User: The target is an ArsR family transcriptional regulator.

Target sequence: MAKQKFNVERFFQALGDNTRLRLLNLMADQEICVCYFVEILGGPQPKVSRHLAYLRSAGIVAARREGKWMHYRIVVPPHIGAAQILKQTLGWLKEDKAMQSDRARLSKACCFPSKYALLDGAPLPTMIQETSCEAC

Starting minibinder: QQQQQQQILAELDEEDQDHVYYGFYYIETLEQHLDQFSEEELEQYLREAEELEEEDDEDFRPYRRYLRYLRSLLRRLIRRVRRQQ

A model of the two together, with the target as the first chain:
């Protein structure tokens, strides 16, 4: 009968939260272990996990389990309008100072993960064409 | 402790279980590196966990038992840090 439709309302609700926007900004162009989100945004871990579950249910991110590590990446929404809105949203966040600070913290953590207790042994983000570890 | 973790997992679907598995690892990491965390940081984590536990948030109700477990552990870790001062 009716095919499953992309939930536009849930998509917009997902974007309507500062913490979820910070997560999306950090996932731009890369897959990231939850441990980095917890380090950068702060604890406790369940707060971060709740937001990631919400983004996944909205069809914006996908999870991949690697042993004890959970990795997240943005997926292109199947709805063309949502995909365009998400792309523009990420471009907008790139210009925001607080979001730039988050990306700088990610870059620093990637350069020196052993300095952070929560990142000890954590896998590096993948799909980053060039990590700015030297710019730490 | 293993029994509590298994009870928490039994109440969750597969996706939610994955997040709680990472949560158990997160707790283990805090304990192993406790000397790198201040009392203030741990107290802030405890307050945030308590706020989540108090919220009537439908999306987070399945995690209530995990939050209780986390709260109990954070209180224990704070006591350990205080004894080291």
């Amino acid at each position: 009968m009716a095919k499953q439709k992309f939930n536009v309302e849930r998509f917009f609700q997902a974007l309507g939260d500062n913490t979820r926007l910070r997560l999306l900004n950090l996932m731009a162009d890369q897959e990231i272990c939850v441990c980095y989100f917890v380090e950068i945004l702060g604890g406790p871990q369940p707060k971060v996990s709740r937001h990631l579950a919400y983004l996944r249910s909205a069809g914006i991110v996908a999870a991949r389990r690697e042993g004890k590590w959970m990795h997240y990446r943005i997926v292109v929404p199947p709805h063309i309008g949502a995909a365009q809105i998400l792309k523009q949203t990420l471009g907008w966040l790139k210009e925001d100072k607080a979001m730039q600070s988050d990306r700088a913290r990610l870059s620093k953590a990637c350069c020196f993960p052993s300095k952070y207790a929560l990142l000890d042994g954590a896998p590096l983000p993948t799909m980053i064409q060039e990590t700015s570890c030297e710019a730490c | 402790q293993q029994q509590q973790q298994q009870q928490i997992l039994a109440e969750l679907d597969e996706e939610d279980q994955d997040h709680v598995y990472y949560g158990f690892y997160y707790i283990e990491t805090l304990e192993q590196h406790l000397d790198q965390f201040s009392e203030e940081e741990l107290e802030q984590y405890l307050r945030e966990a308590e706020e989540l536990e108090e919220e009537d948030d439908e999306d987070f109700r399945p995690y209530r038992r995990y939050l209780r477990y986390l709260r109990s552990l954070l209180r224990r870790l704070i006591r350990r840090v205080r004894r080291q001062q």

Model: All structures and effects on binding here are a prediction model's presumably reasonable guesses, not measurements.

User: What does the binder change Glu15Asp do?

Model: Glu15, in helix 2, rests against target Arg56 and forms a salt bridge with it. The change is predicted to be tolerated, without improving on the parent. Aspartate loses the packing but keeps the bridge, so the charge may be enough.

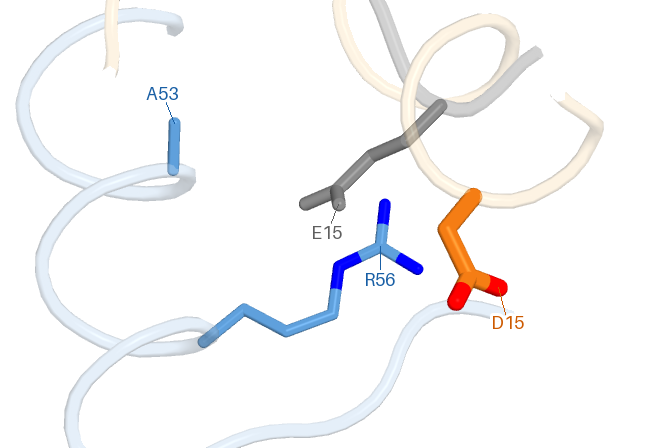
Glu15Asp, with the old side chain gray, the new one orange, and target Ala53 and Arg56 blue. Here and below, any dashes link polar atoms that lie close in one sampled model; only those that persist from model to model count as bonds in the text.

User: What about Asp18Met with Tyr26Asn?

Model: In helix 2, Asp18 pairs with target Arg65 and touches Met70, while Tyr26 covers target Val38, Gln45 and Leu118. Predicted binding is about level, and the parent stays. Methionine lies against target Arg65, Lys68 and Met70, whereas asparagine only grazes Val38 and Leu118. Binder Glu14 takes over the salt bridge, perhaps compensating.

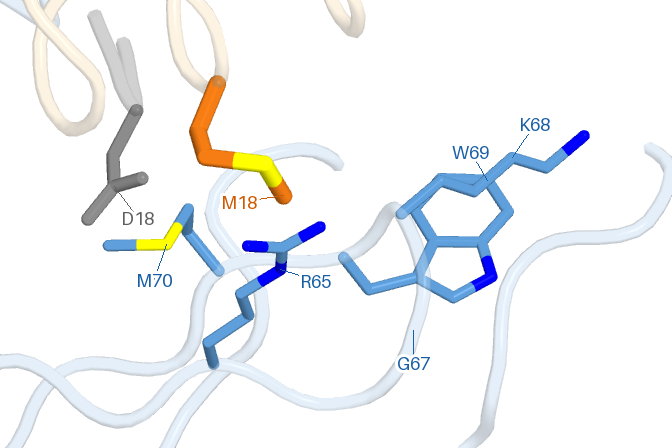
Asp18Met beside target Arg65, Lys68 and Met70.

User: And Tyr22Leu?

Model: This helix 2 tyrosine contacts target Val34, Cys35 and Gln45. Leucine is predicted to be tolerated but is not kept. It reaches only Val34, suggesting that a smaller hydrophobic contact can suffice.

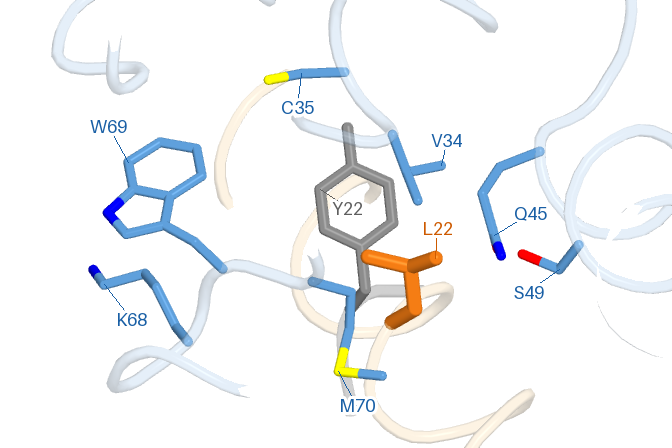
Tyr22Leu near target Val34, Cys35 and Gln45.

User: How does Tyr66Ile with Leu67Trp fare?

Model: Both helix 4 residues touch target Pro46, and the tyrosine hydrogen-bonds to target Gln45. The variant is expected to be a weaker binder. It has no reliable placement on the target; the missing hydroxyl or the bulky tryptophan could be responsible.

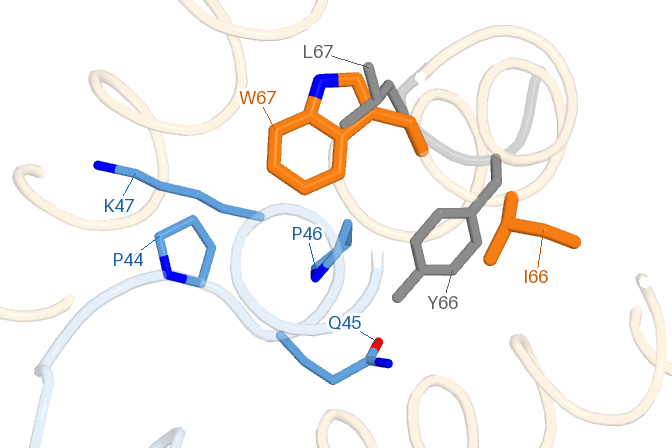
Tyr66Ile and Leu67Trp around target Gln45 and Pro46.

User: What happens with Glu41Arg?

Model: Glu41, in helix 3, has no consistent target partner. The change is predicted to be advantageous, and this design becomes the parent. Arginine brushes target Glu39 and Leu118, so reversing the charge plausibly turns repulsion from Glu39 into attraction.

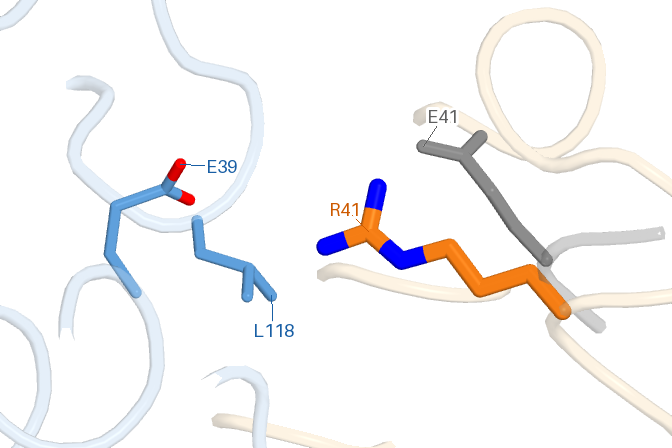
Glu41Arg with target Glu39 and Leu118.

User: And Tyr45Phe with Tyr66Phe?

Model: Tyr45, in helix 3, leans on target Pro44, and binder Tyr66 hydrogen-bonds to target Gln45. Removing both hydroxyls is predicted to be damaging. The bound arrangement becomes uncertain. Losing the Gln45 bond is an incomplete explanation, since it also disappears in the tolerated Tyr22Leu trial.

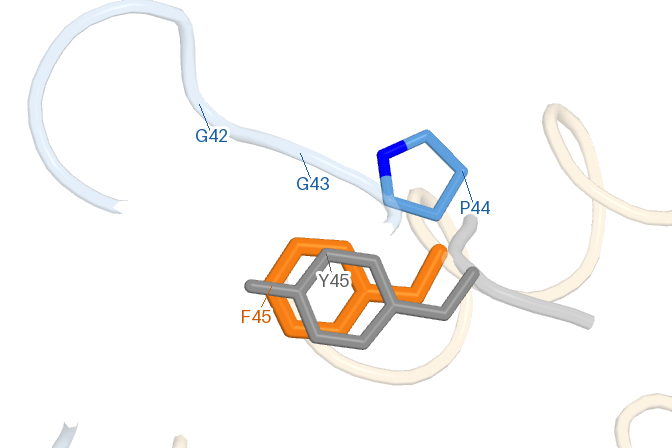
Tyr45Phe beside target Gly42, Gly43 and Pro44.

User: What does Leu52Ala do?

Model: Leu52, in helix 3, sits against target Pro46 and Lys47. A weaker binder is expected, with no dependable model of the complex. Alanine is probably too short to cover the proline ring and the lysine's hydrocarbon stem.

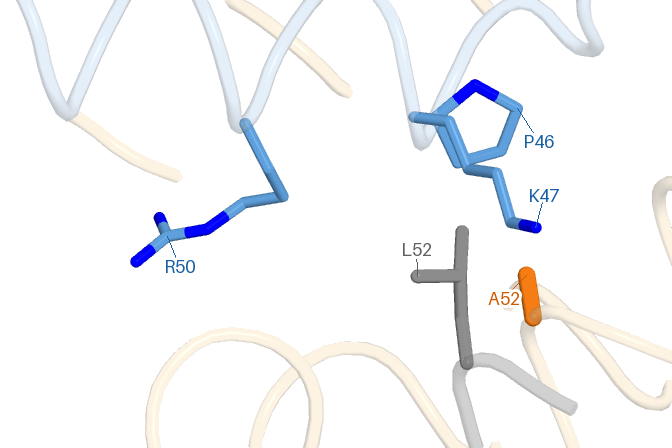
Leu52Ala near target Pro46, Lys47 and Arg50.

User: How about Phe37Arg?

Model: Phe37, in the loop after helix 2, contacts target Ala117 and Leu118. Arginine is predicted to be damaging. Its contacts cannot be assigned with confidence, but a charged group likely suits this nonpolar patch less well than an aromatic ring.

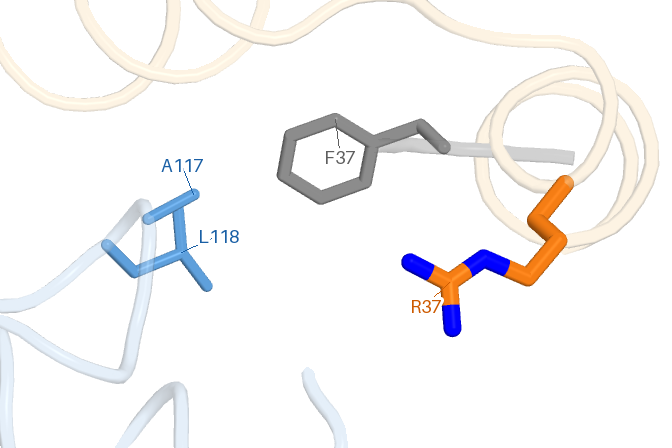
Phe37Arg, laid onto the parent's pose, by target Ala117 and Leu118.

User: What about Asp18Asn with Tyr26Ala?

Model: In this parent, Asp18 bridges to target Arg56 and Arg65 and touches Met70; binder Tyr26 meets target Val38, Gln45 and Leu118. The pair is expected to give a weaker binder, whose position is unresolved. A charge and a ring go together, so this trial cannot separate their effects.

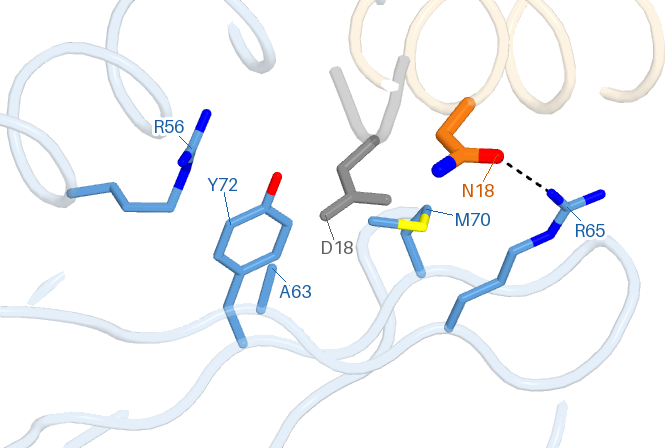
Asp18Asn among target Arg56, Arg65 and Met70.

User: And Tyr26Ala alone?

Model: The ring spans the same target Val38, Gln45 and Leu118. Alanine alone is predicted to be damaging, again without a trustworthy pose. Asparagine is tolerated here alongside Asp18Met in the earlier parent, so either alanine leaves too little side chain or that background compensates.

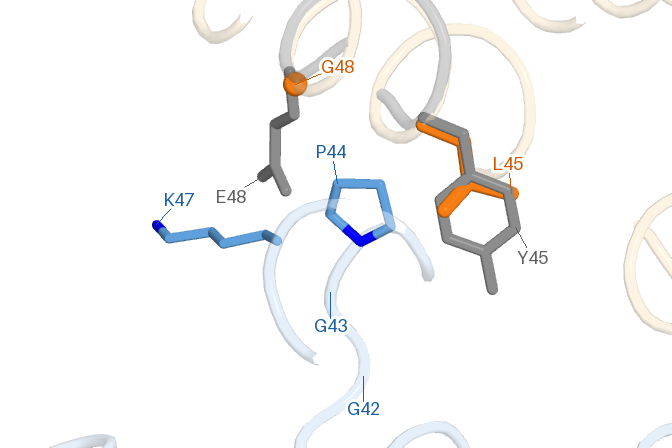
Tyr26Ala facing target Val38, Gln45 and Leu118.

User: What comes of Tyr45Leu with Glu48Gly?

Model: Both helix 3 residues touch target Pro44, and the glutamate also reaches target Lys47. The changes are predicted to be tolerated, leaving the parent in place. Glycine hardly reaches Pro44, but leucine still covers it, which may be sufficient.

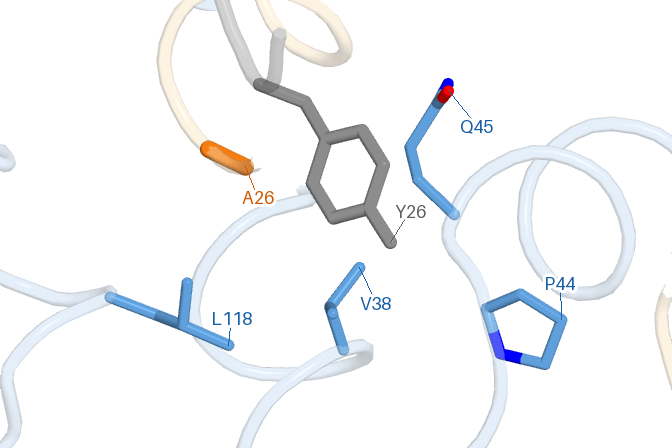
Tyr45Leu and Glu48Gly near target Pro44 and Lys47.

User: And Glu48Ser with Leu52Phe?

Model: Glu48 lies along target Pro44 and Lys47, and Leu52 along target Pro46 and Lys47. This variant is expected to be a weaker binder. Serine keeps Pro44 and phenylalanine meets Pro46 and Arg50, but neither holds Lys47. Since glycine at position 48 can be accommodated, suspicion falls on phenylalanine's shape, though it is not tested alone.

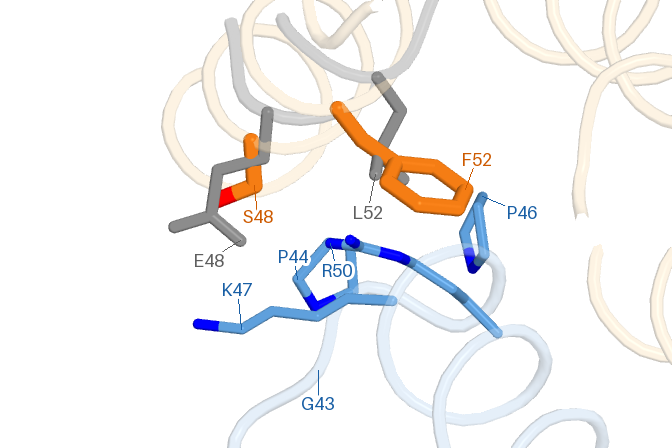
Glu48Ser and Leu52Phe with target Pro44, Pro46, Lys47 and Arg50.

User: How does Thr29Phe with Glu48Tyr do?

Model: Thr29, in helix 2, touches target Leu118, and Glu48 touches target Pro44 and Lys47. The combination is predicted to be severely damaging. No credible bound structure emerges; either new ring might crowd the interface.

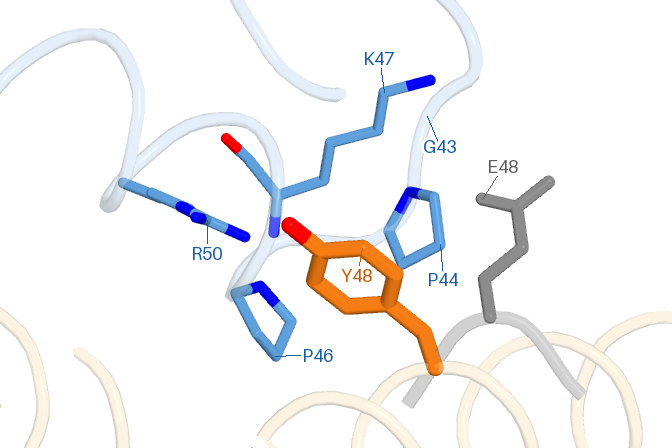
Glu48Tyr beside target Pro44 and Lys47.

User: What about His19Leu with Gln32Lys?

Model: In helix 2, His19 touches target Ala53 and has a backbone hydrogen bond to Gln45, while binder Gln32 lacks a stable partner. A stronger binder is expected, and both changes enter the parent. Leucine settles against target Ser49, and lysine forms a salt bridge with target Asp120. Either could supply the gain.

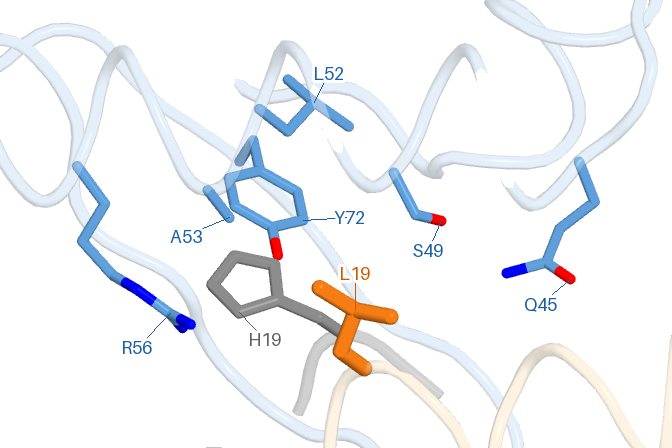
His19Leu among target Gln45, Ser49 and Ala53.

User: And His33Arg with Tyr45Trp?

Model: His33, in helix 2, contacts target Ala117 and hydrogen-bonds to Asp120. Binder Tyr45 now only skims target Gly42, Pro44 and Leu118. The pair is predicted to be highly advantageous and is carried forward.

Arginine hydrogen-bonds to the target backbone at Ala117 and Asp120. Tryptophan spreads over target Val38, Gly43, Pro44 and Leu118 and bonds to the backbone of Gly42, apparently filling space that tyrosine leaves open. Both may contribute, and the gain comes despite binder Lys32 losing its salt bridge and Leu19 its contact with target Ser49.

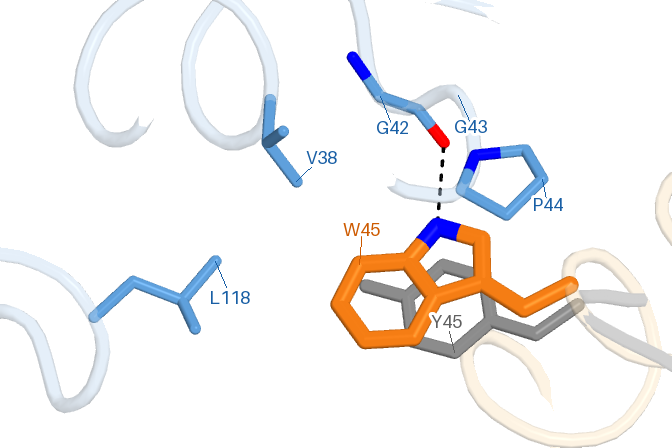
Tyr45Trp with target Val38, Gly42, Gly43, Pro44 and Leu118.

User: What does Gly23Leu with Glu48Gln do?

Model: Gly23, in helix 2, just reaches target Gln45. Binder Glu48 touches target Pro44 and now forms a salt bridge with Lys47. The result is expected to be a much weaker binder. Leucine presses on target Pro44 and Pro46, glutamine loses the bridge, and the binder shifts, giving up hydrogen bonds to target Arg56 and Arg65. Bulk at position 23 may displace the helix, though the lost charge could also matter.

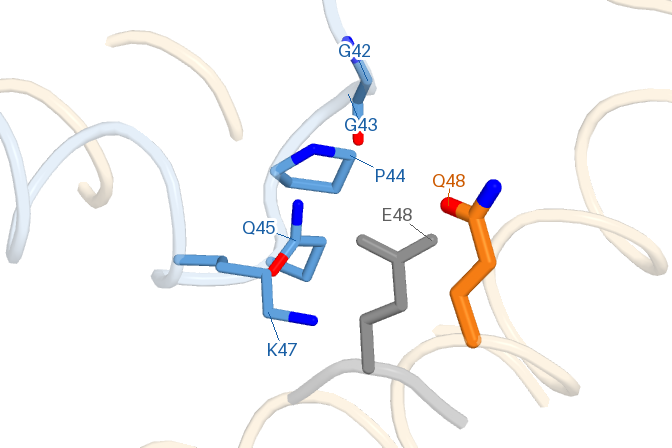
Glu48Gln near target Gly42, Pro44, Gln45 and Lys47.

User: How about Glu53Asp with Leu70Tyr?

Model: Glu53, in helix 3, makes no lasting target contact, while Leu70, in helix 4, rests on target Pro46. Together the changes are predicted to be damaging. Aspartate remains uninvolved and tyrosine adds target Pro44, but binder Glu14 and Gln17 lose their hydrogen bonds to target Arg65, which may outweigh that addition.

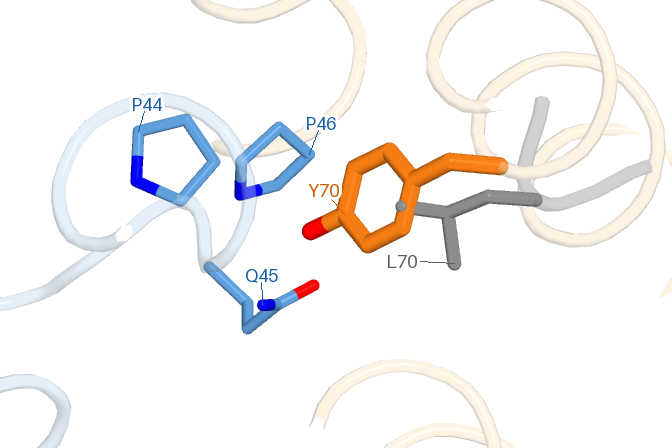
Leu70Tyr, from the paired change, beside target Pro44 and Pro46.

User: And Leu70Tyr by itself?

Model: Leucine's partner is again target Pro46. This too is expected to be a weaker binder, so the loss does not require Glu53Asp. Tyrosine touches both prolines, and the same Arg65 bonds vanish, as does binder Leu19's backbone bond to target Gln45. The larger ring may disturb how helix 2 sits.

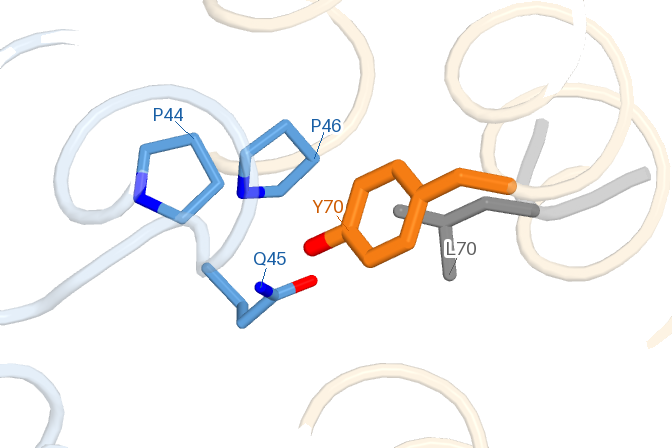
Leu70Tyr alone, with target Pro44, Gln45 and Pro46.

User: Which design is best overall?

Model: The one carrying His19Leu, Gln32Lys, His33Arg, Glu41Arg and Tyr45Trp. It is expected to be a far stronger binder than the start, with a confidently modelled interface.

Its sequence: QQQQQQQILAELDEEDQDLVYYGFYYIETLEKRLDQFSEERLEQWLREAEELEEEDDEDFRPYRRYLRYLRSLLRRLIRRVRRQQ

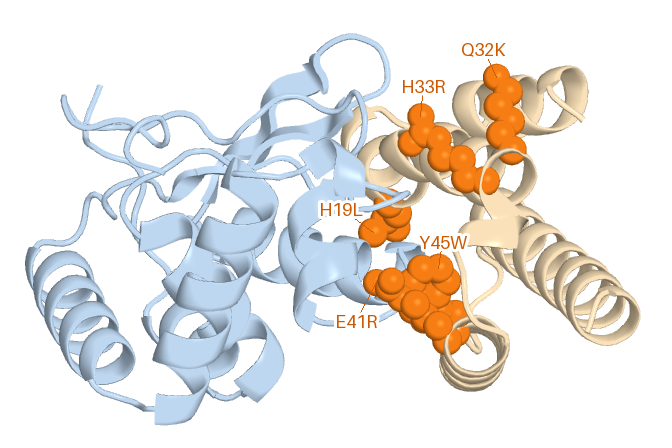
The final complex, with the target pale blue, the binder pale orange and the changed side chains as orange spheres.

User: What does this target want from a binder?

Model: The predictions favor a nonpolar center. Binder Trp45, Tyr26, Thr29 and Phe37 gather around target Leu118, with the tryptophan extending to Val38 and Pro44. Binder leucines 52, 67 and 70 cover target Pro46, and either tyrosine or leucine at position 22 serves target Val34.

Around that center, they favor complementary charges and hydrogen bonds: binder Arg41 toward target Glu39, Arg33 toward the target backbone at Ala117 and Asp120, and Tyr66 toward target Gln45. Binder Asp18 pairs with target Arg56 and Arg65, and Glu48 with target Lys47, although each acid is replaceable in some combinations.

They disfavor alanine at binder positions 26 or 52, arginine at 37 and tyrosine at 70. Added bulk at 23, 29, 52 or 67, and loss of the hydroxyl at 66, also look risky, though that evidence comes only from paired changes.